The surface in question belongs to a helix-turn-helix domain protein from Spirochaetota. It runs from the side of the helices onto neighbouring strands and the loop between them, mixing hydrophobic side chains with polar and charged ones. The binder is a nanobody of 123 residues, numbered sequentially along the chain instead of by an antibody scheme.

Target sequence: MNRIVHEQSRLKILVHLSAAEAVSFPELKEALGMTAGNLSIQLKTLEENGYIESEKSFVDNKPRTNLRITEAGRDALVEYLEEMEALLASLKKGNGGRS

Starting nanobody: QVQLVETGGGLVQAGGSLRLSCVASGGVGRIDAMGWFRQAPGKERDFVAGIIIDSGNTYYQDSVKGRFTISRDNAKNTVYLQMNSLKPEDTAVYYCKADLTTGNPYEVIDPVWGRGTLVTVSS

All structures and binding effects here are computed estimates, and only experiments could confirm them. Each candidate is made by mutating the best design so far, the incumbent, and is then compared with it. Mutations are always in the nanobody. The first incumbent is the starting sequence, which the model cannot place on the target with confidence.

## Candidate 1: D54->G + D99->T

The first variant carries D54->G + D99->T, and its predicted binding is weaker than the incumbent's. Two acidic side chains go, one from CDR2 and one from CDR3, but the nanobody still finds no reliable position on the target. That leaves no contacts to interpret, and the starting sequence stays.

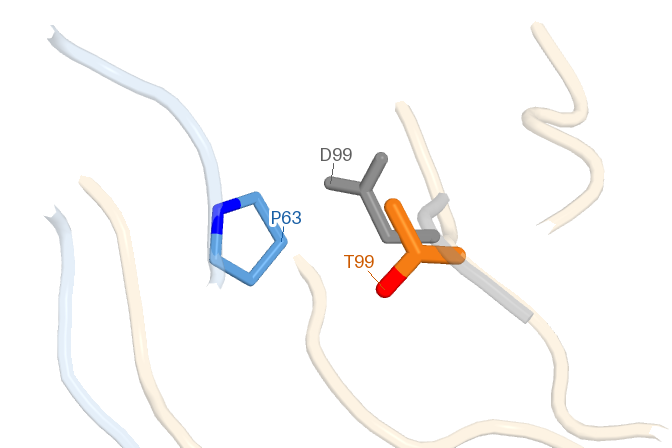
Close-up of D99->T near target P63, with the old side chain in gray, the new one in orange and the target in blue. Throughout, dashed lines are the polar contacts of just the one model drawn; the text follows the consensus of the predictions, so the two can differ.

## Candidate 2: D99->Y

With D99->Y in place, the nanobody is predicted to outbind the incumbent by a wide margin. A well-defined complex appears, with the new CDR3 tyrosine lying against the target's F58 and P63. Phenylalanine and proline both offer nonpolar rings, which probably suit an aromatic partner much better than a small, charged aspartate. Y99 is carried forward.

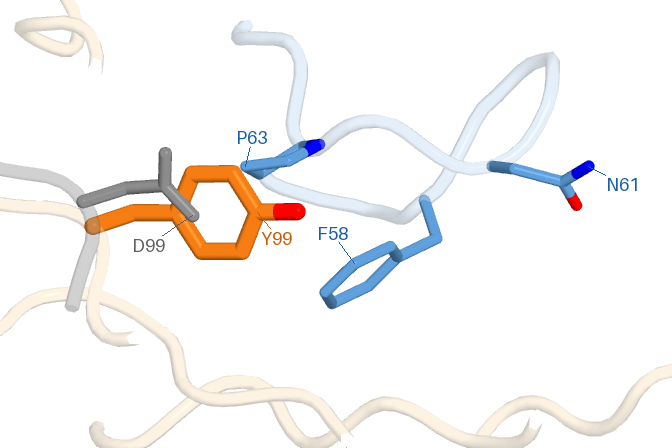
D99->Y beside the target's F58, N61 and P63.

## Candidate 3: G50->T

Here the nanobody is modified by G50->T, and its predicted affinity falls. Glycine in this CDR2 position only grazes target F58, whereas threonine rests against it, and the binder's Y99 gains a hydrogen bond to the backbone of target N61. However, the binder's A33 loses touch with target F58 and P63, and its I52 with target S57. The added bulk may displace more than it contributes, and the mutation is dropped.

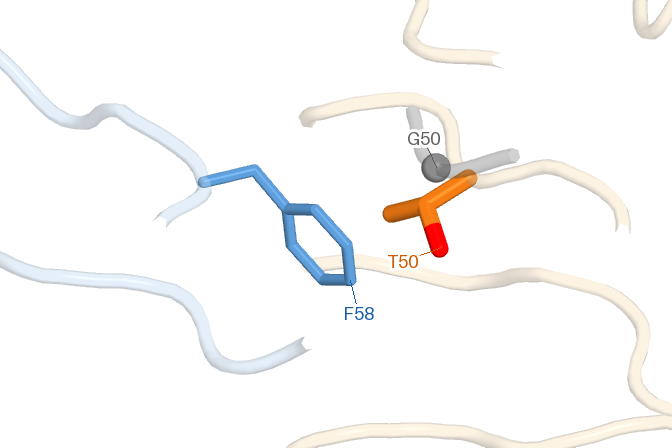
G50->T next to target F58.

## Candidate 4: P111->E

For modelled binding, P111->E is beneficial. Neither residue at this CDR3 position makes lasting contact with the target, although the binder's N104 now settles against target S40. Removing a rigid proline might let the loop sit differently, but the contacts do not establish a cause. E111 joins the incumbent.

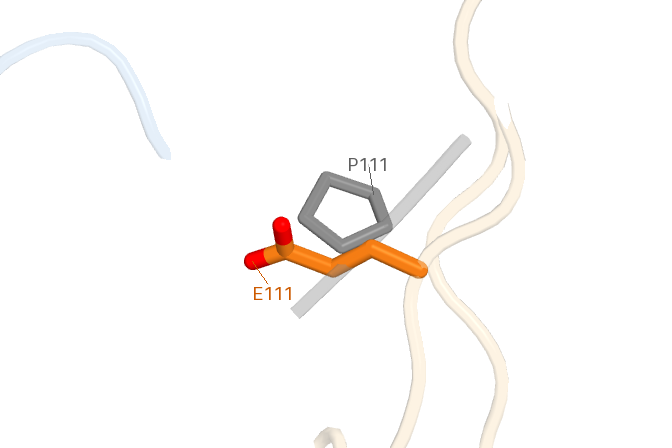
P111->E, with no target residue near enough to draw.

## Candidate 5: G50->K + Y59->W

This variant combines G50->K + Y59->W, and its computed binding is far weaker than the incumbent's. In CDR2, K50 reaches target F58 and hydrogen-bonds to N61, while W59 covers target S57 and F58 as tyrosine did. The binder's V108 also meets target P63. In exchange, the binder's framework residue F47 loses target F58 and N61, and its A33 loses P63. Two larger side chains may crowd this area, though neither can be blamed individually. Both are discarded.

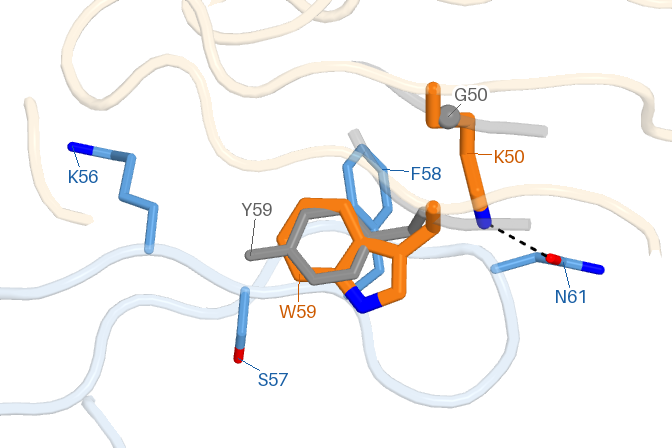
G50->K + Y59->W with the target's K56, S57, F58 and N61.

## Candidate 6: Y99->G

With Y99->G, the nanobody is expected to underperform the incumbent badly. Glycine has no side chain to lay against target F58 and P63, so those contacts vanish. Elsewhere, the binder's N104 trades its packing against target S40 for a hydrogen bond. This single mutation is good evidence that the tyrosine side chain matters in itself, beyond having replaced an aspartate. Y99 stays.

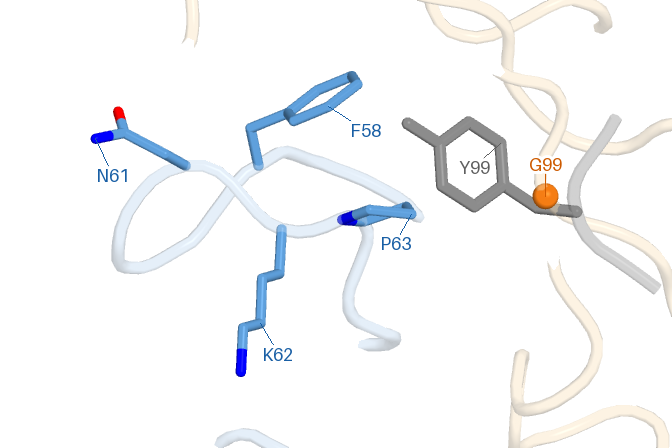
Y99->G facing target F58, N61, K62 and P63.

## Candidate 7: I51->V

The change is I51->V, and predicted affinity holds steady. Isoleucine and valine both just brush target F58 from CDR2. Trimming one carbon from a branched, hydrophobic residue that is hardly engaged seems to cost little and offer little. The incumbent keeps I51.

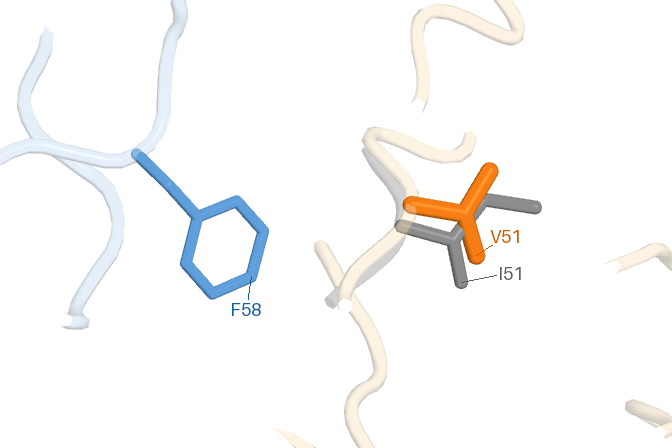
I51->V near target F58.

## Candidate 8: Y106->M

In the model, Y106->M is very harmful to binding. This CDR3 tyrosine sits where the target's helices meet its strands, among F25, S40, L43, K44, S54, T65 and L67. It hydrogen-bonds to target E47 and the backbone of L43 and K44, while its own backbone bonds to T65.

Methionine keeps only the packing against F25, L43 and T65. The binder's N104 also leaves target S40, and a new salt bridge from binder E107 to target K29 does not make up the difference. The site appears to need both a broad ring and a polar tip, so Y106 remains.

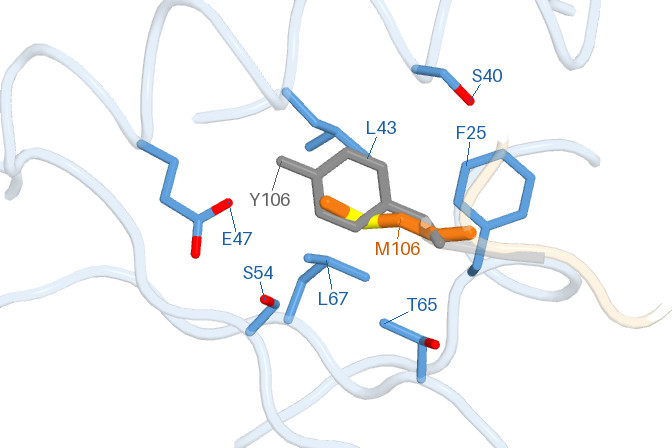
Y106->M among the target's F25, S40, L43, E47, S54, T65 and L67.

## Candidate 9: G50->T + Y59->F

Next comes the G50->T + Y59->F variant, with stronger predicted binding than the incumbent. T50 again rests against target F58, and F59 keeps the tyrosine's contacts with target S57 and F58. The binder's F37 and Y99 now meet target N61, and its V108 meets P63. Meanwhile, binder A33 gives up target F58 and P63, and binder F47 gives up N61.

G50->T fared worse alone, in a design that still had P111. Removing the hydroxyl at 59 may help accommodate the threonine, but Y59->F is not tested separately, so the credit belongs to the pair. Both are carried forward.

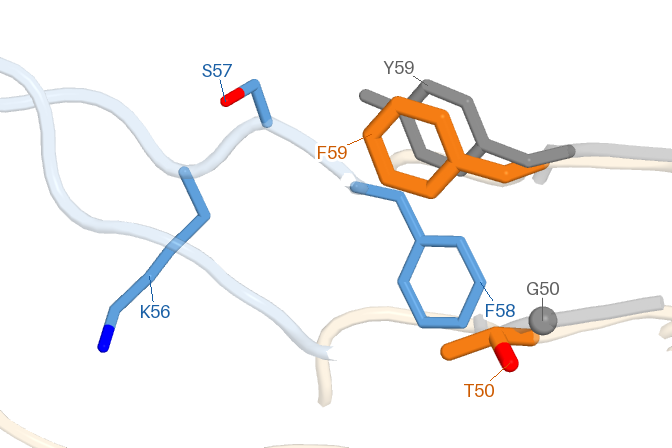
G50->T + Y59->F beside target K56, S57 and F58.

## Candidate 10: I109->V

Carrying I109->V, the nanobody is predicted to match the incumbent. Neither side chain engages the target consistently from this part of CDR3, which fits the indifference to a small hydrophobic swap. I109 is retained.

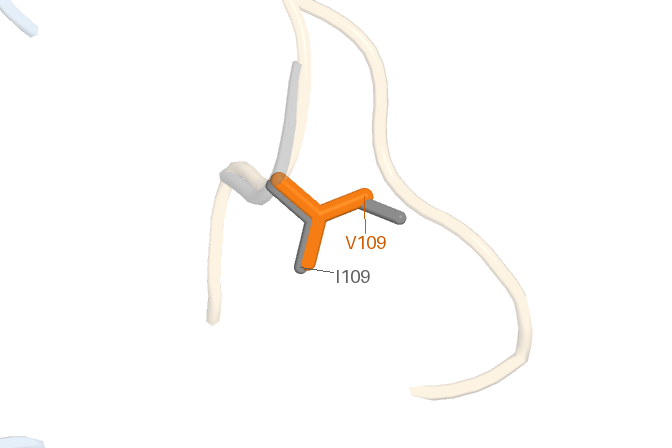
I109->V, with no target residue within drawing range.

## Candidate 11: K97->M + Y99->M

CDR3 is modified through K97->M + Y99->M, and computed affinity falls sharply. In the incumbent, K97 only skims target N61, but Y99 lies against target F58, N61, K62 and P63 and hydrogen-bonds to the N61 backbone. The double mutant can no longer be placed reliably. Losing the tyrosine is the likelier cause, given the glycine result, although K97->M may contribute. Neither is kept.

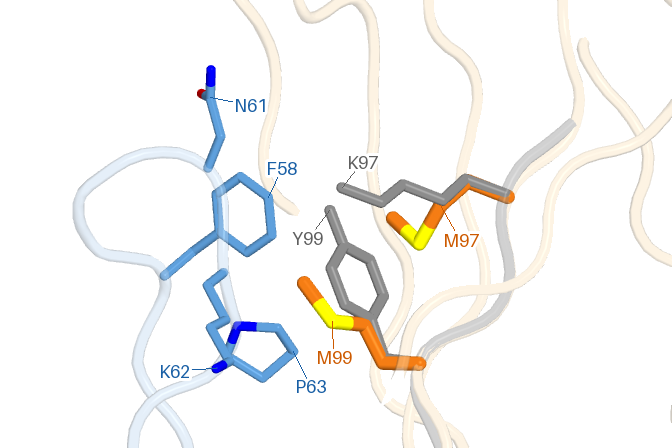
K97->M + Y99->M laid onto the earlier design's pose, with target F58, N61, K62 and P63.

## Candidate 12: Y99->I + N104->H

For predicted binding, Y99->I + N104->H is strongly detrimental. The mutations disturb both the tyrosine on the target's strand loop and the asparagine against target S40, and the modelled complex becomes uncertain. Isoleucine is hydrophobic but has no flat ring or hydroxyl, which suggests that greasiness is not enough at 99. The histidine's share is unknown, and the incumbent stands.

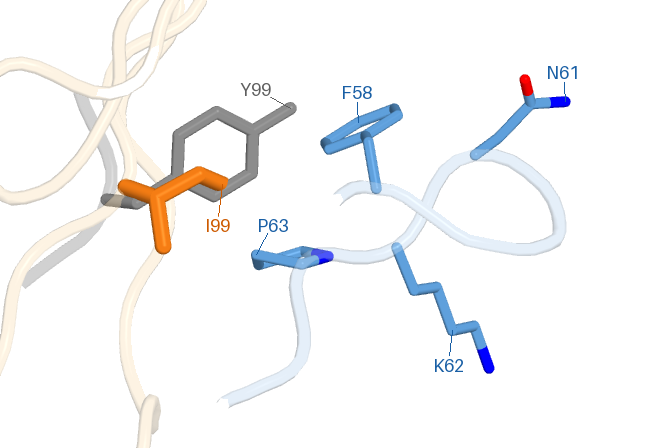
Y99->I with the target's F58, N61, K62 and P63.

## Candidate 13: N104->P + Y106->S

The N104->P + Y106->S variant has far weaker modelled binding than the incumbent. P104 only grazes target S40 and K44, and S106 keeps just the backbone hydrogen bond to target T65. The loop's other contacts shift: binder G103 and P105 form backbone hydrogen bonds to target S40, and P105 meets L43 but loses its bond to K56. Serine has a hydroxyl, yet is probably too short to fill the site or reach target E47. The proline may add to the damage, and both are dropped.

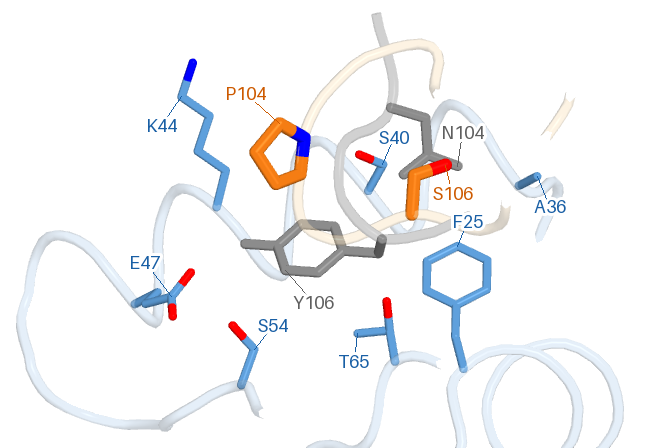
N104->P + Y106->S with target F25, A36, S40, K44, E47, S54 and T65.

## Candidate 14: Y106->V + V108->I

With Y106->V + V108->I, the nanobody is expected to fall far short of the incumbent. V106 makes only glancing contact with target F25 and T65, and the tyrosine's hydrogen bonds are gone. I108 keeps target P63 but loses K62. The salt bridge from binder E107 to target K29 reappears, again without rescuing the design. The underfilled site at 106 is the probable main cause, and neither mutation is kept.

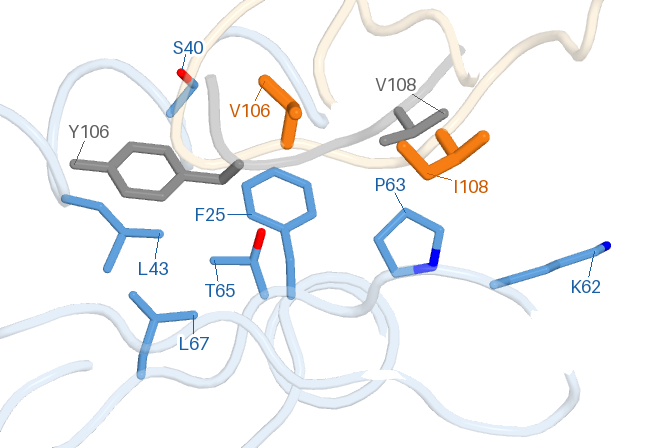
Y106->V + V108->I with target F25, S40, L43, K62, P63, T65 and L67.

## Candidate 15: T101->I + T102->D

This time the mutations are T101->I + T102->D, and predicted affinity rises. One CDR3 threonine becomes hydrophobic and its neighbour acidic, yet neither position holds a contact with the target before or after. An effect on loop shape or overall charge is possible, but the contacts do not explain the gain or say which mutation supplies it. Both enter the incumbent.

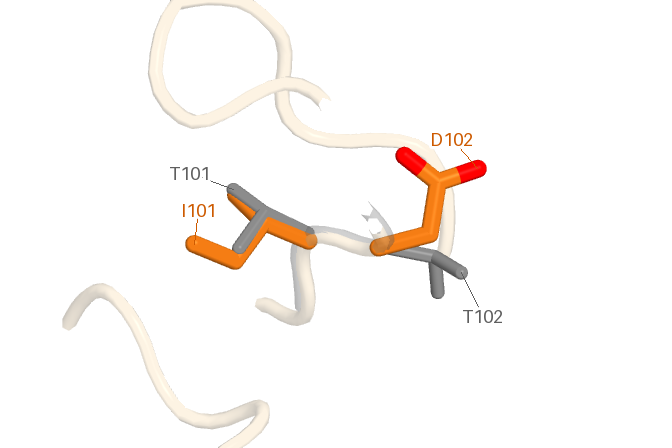
T101->I + T102->D, with no target residue close enough to show.

## Candidate 16: N57->S + V108->L

For computed binding, N57->S + V108->L is harmful. In CDR2, the shorter serine gives up asparagine's faint contact with target E55. L108 touches target P63 as valine did, but the binder's Y106 loses target S54. The larger leucine may nudge that nearby tyrosine, although the two mutations cannot be separated here. Both are set aside.

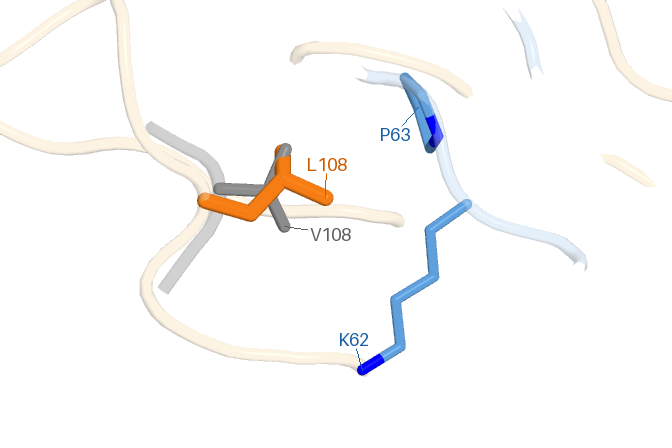
V108->L beside target K62 and P63.

## Candidate 17: N57->K

The variant here is N57->K, and its predicted binding is on par with the incumbent's. Where asparagine hardly reaches target E55, lysine forms a salt bridge with it and hydrogen-bonds to the backbone of target K56. At the edge of an interface, such bonds may only repay the cost of shedding water and fixing a flexible side chain. N57 stays.

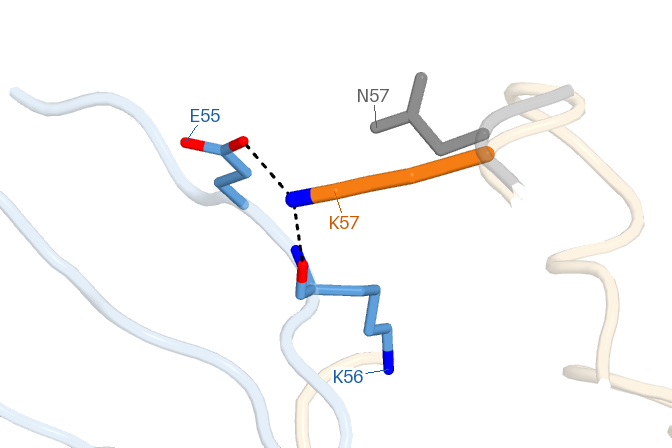
N57->K with target E55 and K56.

## Candidate 18: E107->W

With E107->W in CDR3, the nanobody is predicted to underperform the incumbent. Glutamate rests against target F25, and tryptophan extends that contact to K29 and A36. However, the binder's I52 loses target P63, and an acidic group near target K29 disappears. The big ring may shift the nanobody enough to outweigh the extra surface it covers. E107 is retained.

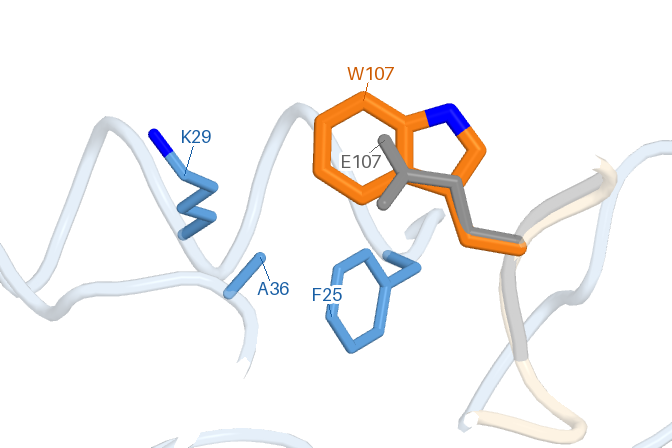
E107->W against target F25, K29 and A36.

## Candidate 19: Y99->W + G103->W

The nanobody is altered by Y99->W + G103->W, and its modelled affinity drops. W99 still lies against target F58, K62 and P63, but loses both the packing and the hydrogen bond at N61. W103 touches target G37 in place of glycine's backbone bond to K44. Binder D32 gains packing against target K56, while binder I52 loses P63 and Y106 loses its bond to the L43 backbone. The milder setback than with other replacements at 99 hints that an aromatic ring preserves part of tyrosine's role. Neither mutation is kept.

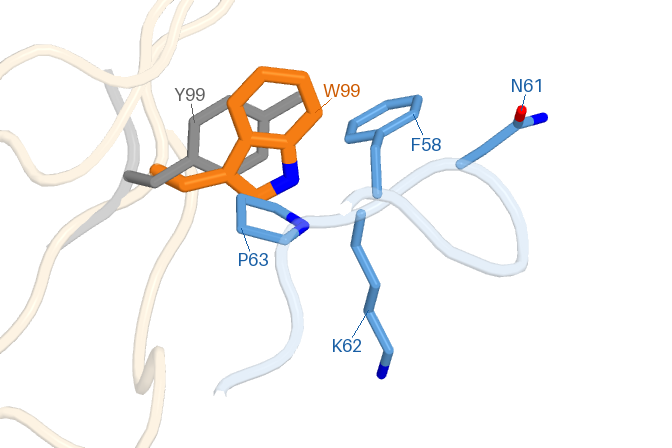
Y99->W with target F58, N61, K62 and P63.

## What this target wants

The best design overall is candidate 15, which carries G50->T + Y59->F + D99->Y + T101->I + T102->D + P111->E. It has a confidently modelled interface and far stronger predicted binding than the start.

Final nanobody: QVQLVETGGGLVQAGGSLRLSCVASGGVGRIDAMGWFRQAPGKERDFVATIIIDSGNTFYQDSVKGRFTISRDNAKNTVYLQMNSLKPEDTAVYYCKAYLIDGNPYEVIDEVWGRGTLVTVSS

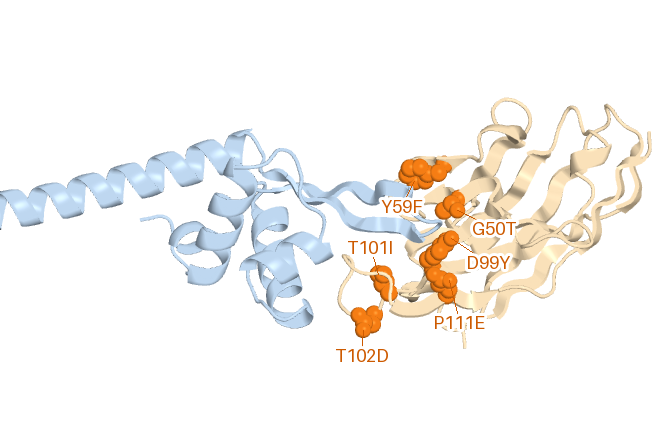
The whole final complex, with the target in pale blue, the binder in pale orange and the side chains that differ from the start as orange spheres.

Above all, the predictions favor two tyrosines in CDR3. Y99 lays its ring against target F58 and P63 and hydrogen-bonds to the N61 backbone. Y106 fills the site around target F25, L43, T65 and L67, with hydrogen bonds to E47 and the helix backbone. Every candidate that replaces either tyrosine fares worse.

Around target F58, the predictions favor modest size, with the binder's T50 and F59 taken as a pair alongside F47 and I52. Binder D32 adds a salt bridge to target K56, though it is never varied. In CDR3, the favored design keeps G103, N104, E107 and V108 around Y106. It also carries E111 and the I101 and D102 pair, whose predicted benefit has no direct contact to explain it.

The models argue against small or non-aromatic residues at 99 and 106, a bulky ring at 107, and lysine at 50 combined with tryptophan at 59. Trimming 51 or 109 to valine, or adding a salt bridge at 57, brings no predicted gain. Extra contacts count for little here if they come at the expense of the two tyrosines or the packing around target F58 and P63.